Side chains at the interface of a minibinder and a Synechococcus protein

The starting design was an 83-residue helical minibinder that lay with its fifth helix across strands and loops of the target, a putative conserved secreted protein from an unclassified Synechococcus.

Target sequence: MKLTPLLSALLLSAAPVVADDFLYLKCDTKIKYNMISPYPEEGEKDHVIYYEVDLKNKILTDLAYIDETYEVKIENGVIFQTSEDYDEEKMLTETMTTEISFDPPGRIVSRASAKSVDNSFEYTAELRGVCETSNTGYEAE

Starting binder sequence: SRFAEEALKAIDPLGLQGDPKDLINELFPFMKMADDLDSEERDEMYEEFLEVIEEIEDEGIKDEAKRIVKSFYHFQKRFMRVR

A model of the two together, with the target as the first chain:
């Protein structure tokens, strides 16, 4: 018990569970946006989003922009993300809600809006699509 | 930088004395070019664009231009994703 077996057993018992704790999603989406300020514009864009879900820590990461991470709630095979953020430098309040079905894999719906205090910048957006599990979790731009 | 050079040309006819909304409208086509860039190229273009805006003498116009550009960059990053 002295040194060798105890130390080795403690290190081995802390074995990583990384593979079982991560989920990778590929989502084929359509974004509909409505820019209100600085000038009115409506538009649509098709886009593919790759997500990493840290199931242990409940963190959703957009792999195209790894600095965009979100704490999420996971219930019944569905990921729920809600955020409200105020950026003092931009004087901008932004809200976003996202729902992703992943077990079984299915739809994604996201809604966002932003408005600056001085009304110089404002938009709304809605994203809809379908997600599937992905084997490629390391795509970076 | 290509974006910085084109933005300077757009600003010069206004004399940097116009309404901030008019300034942004002249710069908007250049900001939209970032819709097609990857994230690293977009970050570089954004930083160069802010450097051009620093050349504006009127602090009120400069501050408003910076806020709009930063907000639009964030919108592009979130909804106009590329590659």
């Amino acid at each position: 018990m002295k040194l060798t077996p105890l130390l080795s057993a403690l290190l081995l018992s802390a074995a990583p569970v990384v593979a079982d704790d991560f989920l990778y999603l590929k989502c084929d989406t359509k974004i509909k946006y409505n820019m209100i300020s600085p000038y009115p514009e409506e538009g649509e864009k098709d886009h593919v989003i790759y997500y990493e879900v840290d199931l242990k820590n409940k963190i959703l990461t957009d792999l195209a922009y790894i600095d965009e991470t979100y704490e999420v709630k996971i219930e019944n095979g569905v990921i729920f993300q809600t955020s409200e953020d105020y950026d003092e430098e931009k004087m901008l309040t932004e809200t976003m809600t996202t729902e992703i079905s992943f077990d079984p894999p299915g739809r994604i719906v996201s809604r966002a809006s932003a408005k600056s205090v001085d009304n110089s910048f404002e938009y709304t957006a809605e994203l809809r699509g379908v997600c599937e599990t992905s084997n490629t979790g390391y795509e970076a731009e | 930088s290509r974006f910085a050079e084109e933005a300077l040309k757009a600003i010069d006819p206004l004399g940097l004395q116009g309404d901030p909304k008019d300034l942004i409208n002249e710069l908007f086509p250049f900001m939209k070019m970032a819709d097609d860039l990857d994230s690293e190229e977009r970050d570089e273009m954004y930083e160069e664009f802010l450097e051009v805006i620093e050349e504006i003498e009127d602090e009120g116009i400069k501050d408003e231009a910076k806020r709009i550009v930063k907000s639009f960059y964030h919108f592009q990053k979130r909804f106009m994703r590329v590659r």

On that helix, F75 rested on the target's Y33, M35 and Y123, and F79 on its I31, A112, Y123 and A125. Binder R67, K70, R78 and R81 formed salt bridges with target D118, E89, E94 and D62, respectively, while the third helix lay against target P38, Y39 and E41. All structures and binding outcomes here were computed, and none was measured. Substitutions were always in the binder, and each design was built on and compared with the best so far, called the template.

The first design combined S39N and M80F. S39, in the fourth helix, had no steady contact, and M80, in the tail, lay on target Y33. The predicted grip was tighter, and this became the template. N39 reached target Y65, while F80 covered target Y33 and K45. A phenyl ring may suit the flat tyrosine and the lysine's hydrocarbon stem, though either substitution could have supplied the gain.

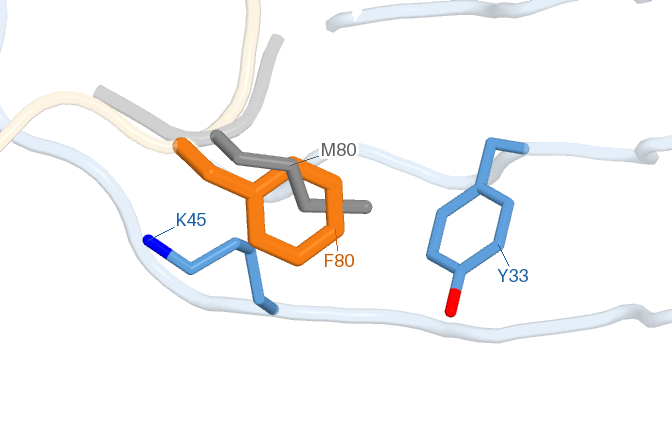
M80F beside target Y33 and K45, with the old side chain gray, the new one orange and target residues blue. Each close-up shows one of several predicted models, with close polar atoms joined by dashes; some don't hold up in repeat predictions, and the text doesn't count them.

E55M replaced a fourth-helix glutamate that had no lasting contact with the target. The variant was expected to bind about as well as the template, which stayed. Binder R78 gained a hydrogen bond to target Y123, but M55 itself made no steady contact, which probably explains the indifference.

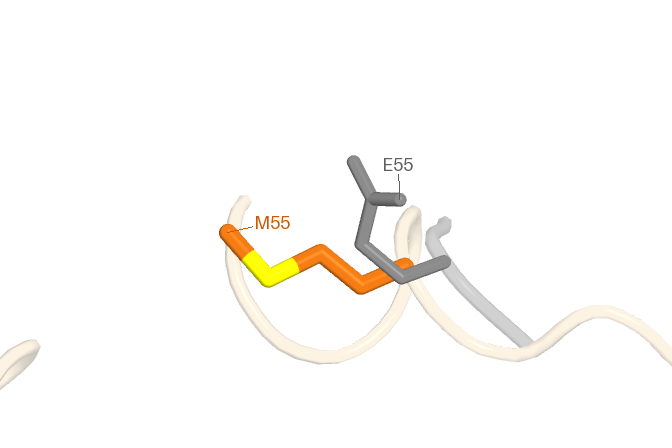
E55M, with no target residue near enough to draw.

Next came F28Y, R67E, K70Q and F80Y. F28 had touched target Y39 and E41, and F80 target Y33 and K45. R67 and K70 had paired with target D118 and E89. Predicted recognition was far poorer, and the design was dropped. It could not be placed reliably on the target, so its contacts were unknown. Removing positive charges and adding a negative one beside acidic loops was a plausible cause.

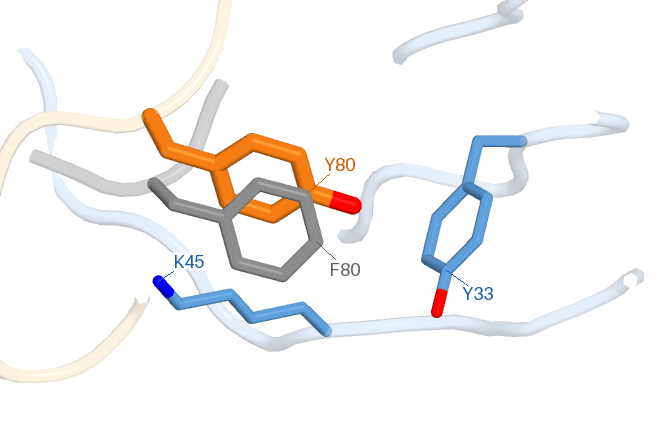
F80Y with target Y33 and K45.

F72I, H74D, K77R and F79Y all fell in the fifth helix. F72 had lain on target M35 and F121, H74 had hydrogen-bonded to target E94, K77 had held target Y65, and F79 had sat among target I31, Y123 and A125. The modelled grip tightened, and all four were carried forward. I72 met target P38, Y39 and F121, D74 formed a salt bridge with target K90, and R77 behaved like the lysine. Y79 kept its packing and added a hydrogen bond to target Y123. The new polar pairings may have helped, but their shares could not be separated.

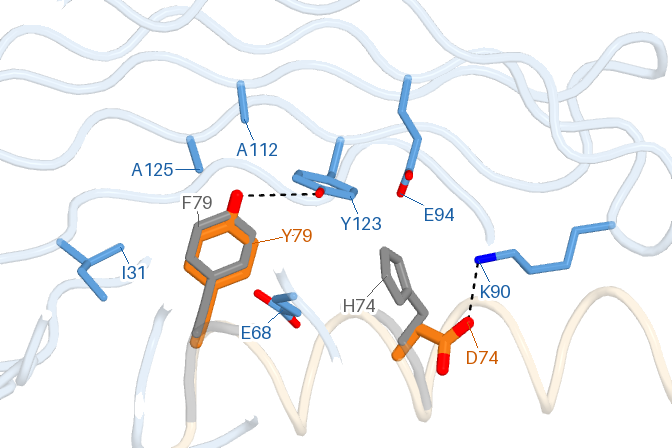
F79Y and H74D among target I31, K90, E94, Y123 and A125.

R67E was then paired with I68R. R67 had lain along target E89, K90 and M91 while bridging to D118, and I68 had touched target P38 and S120. The variant was predicted to bind much less avidly and was discarded. E67 retained only target K90, and R68 hydrogen-bonded to target S120 but left P38. Charge reversal near the target's acids was again a likely cause, perhaps compounded by lost nonpolar packing.

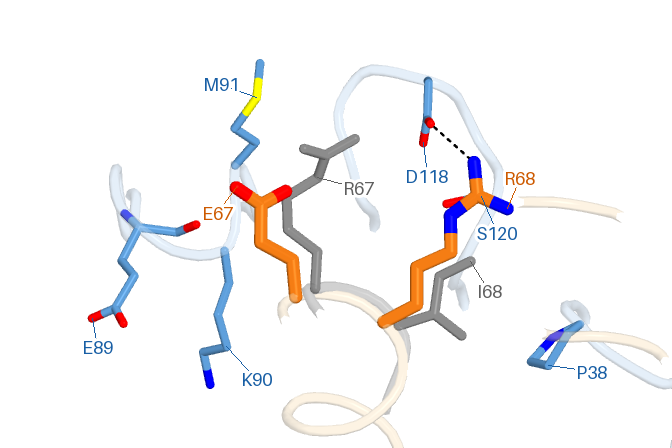
R67E and I68R near target P38, E89, K90, M91, D118 and S120.

Another design carried N39T, E64N and R67N. N39 had only grazed target Y65, E64 had sat near the like charge of target D118, and R67 had paired with that aspartate. Predicted recognition was poorer, so the template stood. T39 and N64 made no steady contacts, while N67 touched target K90 and hydrogen-bonded to the backbone of target E89. Relieving the repulsion at 64 apparently could not make up for losing the arginine's charge and reach.

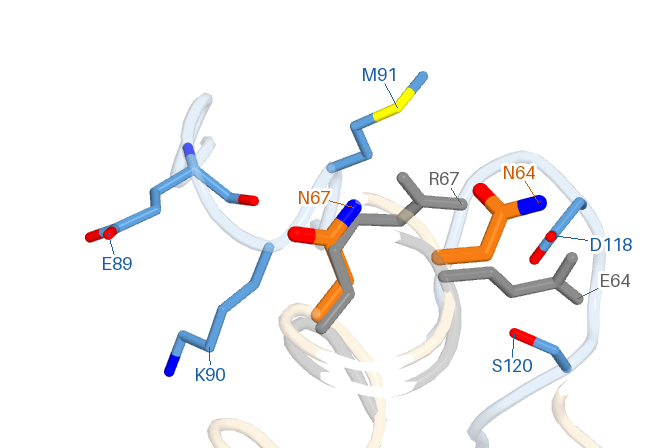
R67N and E64N beside target E89, K90, M91 and D118.

F28I changed a single third-helix residue, whose ring had rested on target Y39. The computed grip was tighter, and the substitution was kept. I28 packed against both P38 and Y39 of the target. Binder K32 also settled onto target Y39, and binder R81 gained a hydrogen bond to target H47. The compact, branched side chain probably fitted this loop better than a ring.

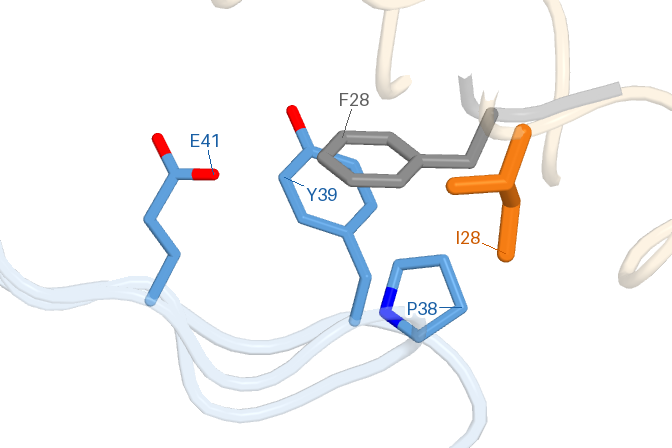
F28I beside target P38, Y39 and E41.

I28V, K32N, F80L and R81P came together. I28 had touched target P38 and Y39, K32 had paired with target E41, F80 had covered target Y33 and K45, and R81 had held target H47 and D62. The variant was expected to bind less avidly and was set aside. V28 and L80 kept the same partners, N32 hydrogen-bonded to target E41, and P81 touched target K45 and H47. The lost salt bridge to target D62 was one possible cause, and smaller nonpolar side chains another.

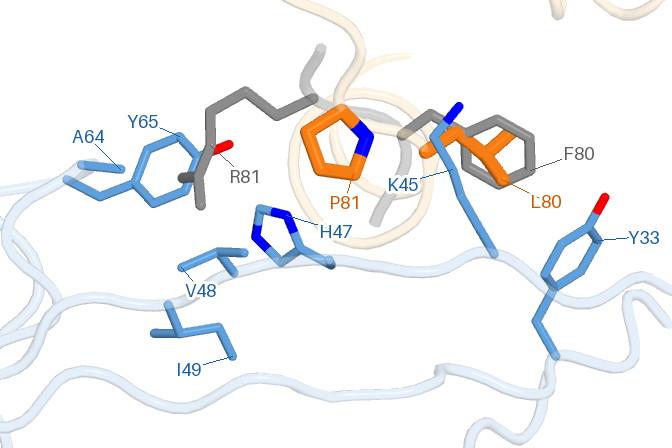
R81P and F80L near target Y33, K45, H47, A64 and Y65.

The next substitutions were D35K, V52L and I68L. D35, in the third helix, had faced the like charge of target E41, V52 had no steady partner, and I68 was by now touching only target S120. Predicted recognition improved, making this the template. K35 took over the salt bridge to target E41 from binder K32, L68 packed on target P38 and F121, and L52 stayed clear. Binder Q76 also gained a hydrogen bond to target Y39. Turning repulsion into attraction and improving nonpolar packing could both have contributed.

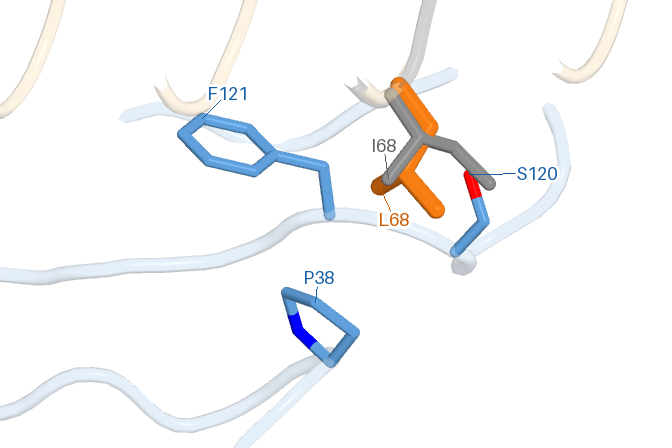
I68L among target P38, S120 and F121.

I28V returned with E64Q, L68N and R81L. I28 and L68 had shared target P38, E64 had lain near target D118, and R81 had spanned target H47, A64 and Y65 while pairing with D62. The predicted grip loosened, and none was retained. V28 and N68 both left target P38, with N68 hydrogen-bonding to target S120 instead. Q64 only brushed the target, and L81 kept just target Y65. Thinner packing and the missing salt bridge probably outweighed any relief at 64.

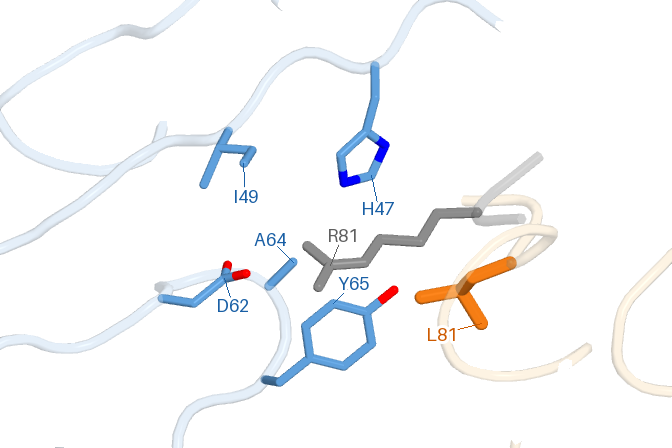
R81L with target H47, D62, A64 and Y65.

K35M and Y79F each removed a polar group. K35 had paired with target E41, and Y79 had hydrogen-bonded to target Y123 and, through a backbone contact, to target K45. The variant was predicted to bind less avidly and was not adopted. M35 of the binder lay on target Y33, while F79 kept the ring's packing without the hydrogen bonds. Packing alone seemed a poor replacement, though which loss mattered more was unresolved.

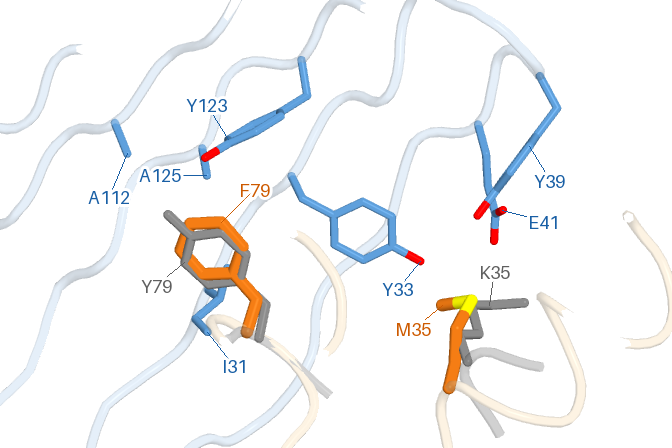
Y79F and K35M near target I31, Y33, E41, Y123 and A125.

A further design combined I24L, K32A, M33K and D74G. I24 and M33 had no steady partners, K32 had lain on target Y39 and E41, and D74 had paired with target K90. Predicted recognition was about equal to that of the template, which remained. A32 still touched target Y39, but L24, K33 and G74 made no lasting contact, and binder Y79 lost its hydrogen bond to target Y123. Both that bond and the salt bridge at 74 thus appeared dispensable, unless other changes offset them.

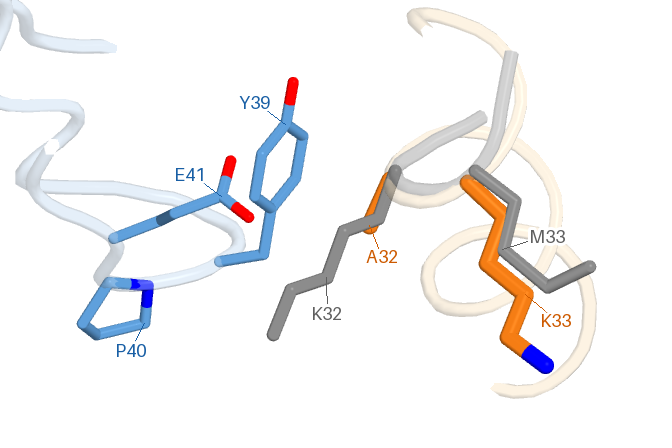
K32A and M33K near target Y39, P40 and E41.

I28M, Q76I, R77V and R81L followed. I28 had packed on target P38 and Y39, Q76 had hydrogen-bonded to target Y39, R77 had held target Y65, and R81 had bridged to target D62. The modelled grip was looser, and the template was unchanged. M28 kept only target Y39, I76 and V77 lost contact, and L81 touched only target Y65. These nonpolar replacements probably gave up polar bonds without finding new packing.

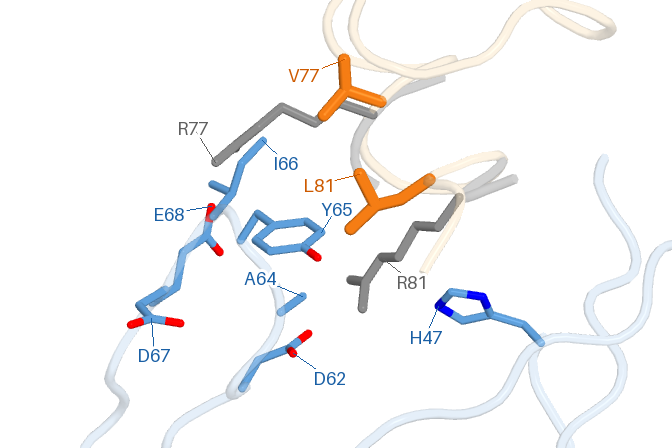
R81L and R77V near target H47, D62, A64 and Y65.

R81L appeared again with K32I, S71W and R78Y. K32 had touched target Y39 and E41, S71 had sat against target F121, R78 had bonded to target E94 and Y123, and R81 had paired with target D62. The variant was expected to bind far less avidly and was abandoned. No trustworthy arrangement of the complex emerged. Tryptophan may have been too bulky for the serine's place, and both arginines' charges were gone, but no single cause could be identified.

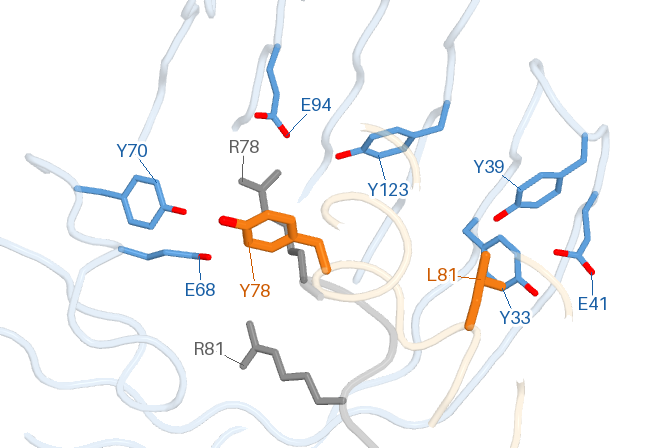
R78Y and R81L laid onto the template's pose, with target residues including Y70, E94 and Y123.

K32G was paired with K62R. K32 had rested on target Y39 and E41, whereas K62, in the fifth helix, had no steady partner. Predicted recognition was about the same, and the template was kept. G32 scarcely reached target Y39, and R62 stayed off the target. As with alanine, the side chain at 32 seemed to matter little, perhaps because binder K35 already paired with target E41.

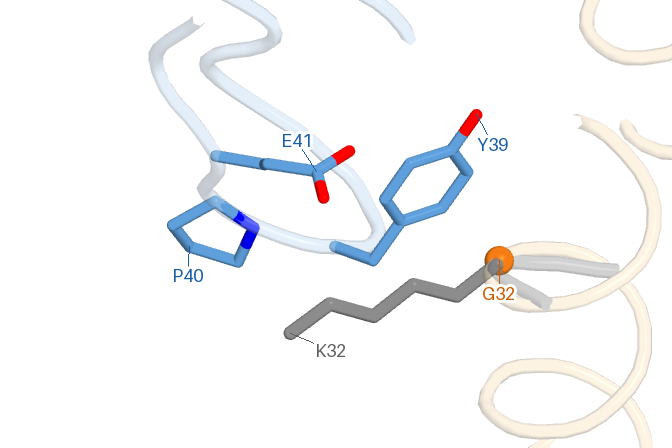
K32G beside target Y39, P40 and E41.

Q76Y, R77I and R81V replaced residues that had bonded to target Y39, Y65 and D62, respectively. The computed grip was looser, and the design was not kept. Y76 hydrogen-bonded to target Y39 and E41, but I77 only skimmed target Y65, and V81 touched that tyrosine alone. The extra hydrogen bond apparently did not repay the loss of the long, charged arginines.

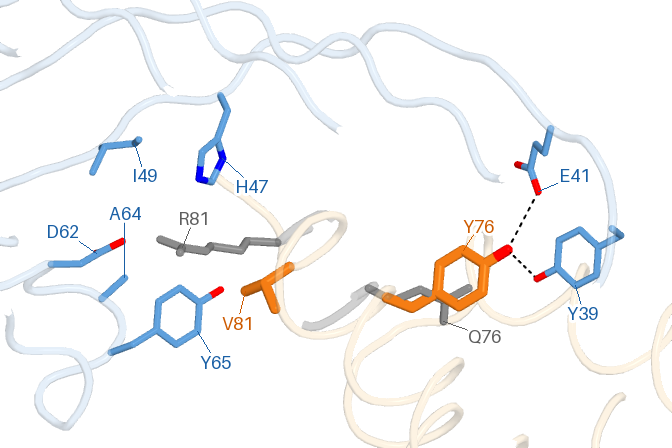
R81V and Q76Y near target Y39, E41, H47, D62 and Y65.

The best design overall carried F28I, D35K, S39N, V52L, I68L, F72I, H74D, K77R, F79Y and M80F. It was predicted to bind far better than the starting design, with a confidently modelled interface.

Final binder sequence: SRFAEEALKAIDPLGLQGDPKDLINELIPFMKMAKDLDNEERDEMYEEFLELIEEIEDEGIKDEAKRLVKSIYDFQRRYFRVR

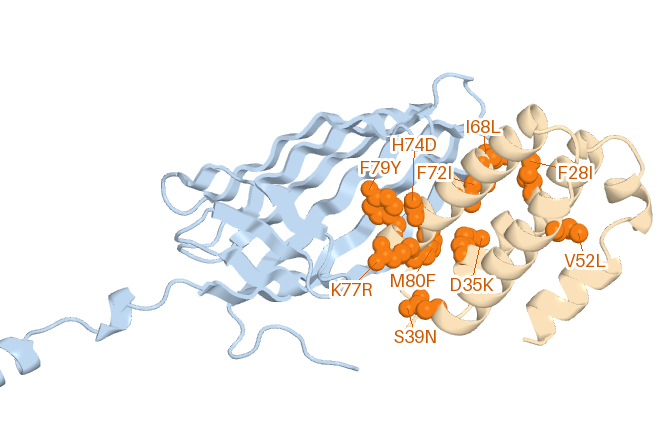
The whole final complex, with the target pale blue, the binder pale orange and side chains that differ from the start shown as orange spheres.

The predictions favored a nonpolar core edged with positive charge. Aromatic side chains at binder positions 75, 79 and 80 covered the target's strands around I31, Y33 and Y123, although F75 was never varied. Isoleucine at 28 and 72 and leucine at 68 suited the patch formed by target P38, Y39 and F121. Around this core, the favored designs set binder K35 against target E41, R67 against D118, K70 against E89, R78 against E94 and R81 against D62, with R77 lying on target Y65. Binder positions 32, 55 and 74 appeared tolerant.

The predictions argued against acidic or short neutral residues at 67, polar ones at 68, nonpolar replacements at 77 and 81, and possibly bulk at 71. Every design that gave up R67 or R81 was predicted to bind more weakly, though each carried other substitutions too, so the case for those arginines rested on repetition rather than on an isolated test.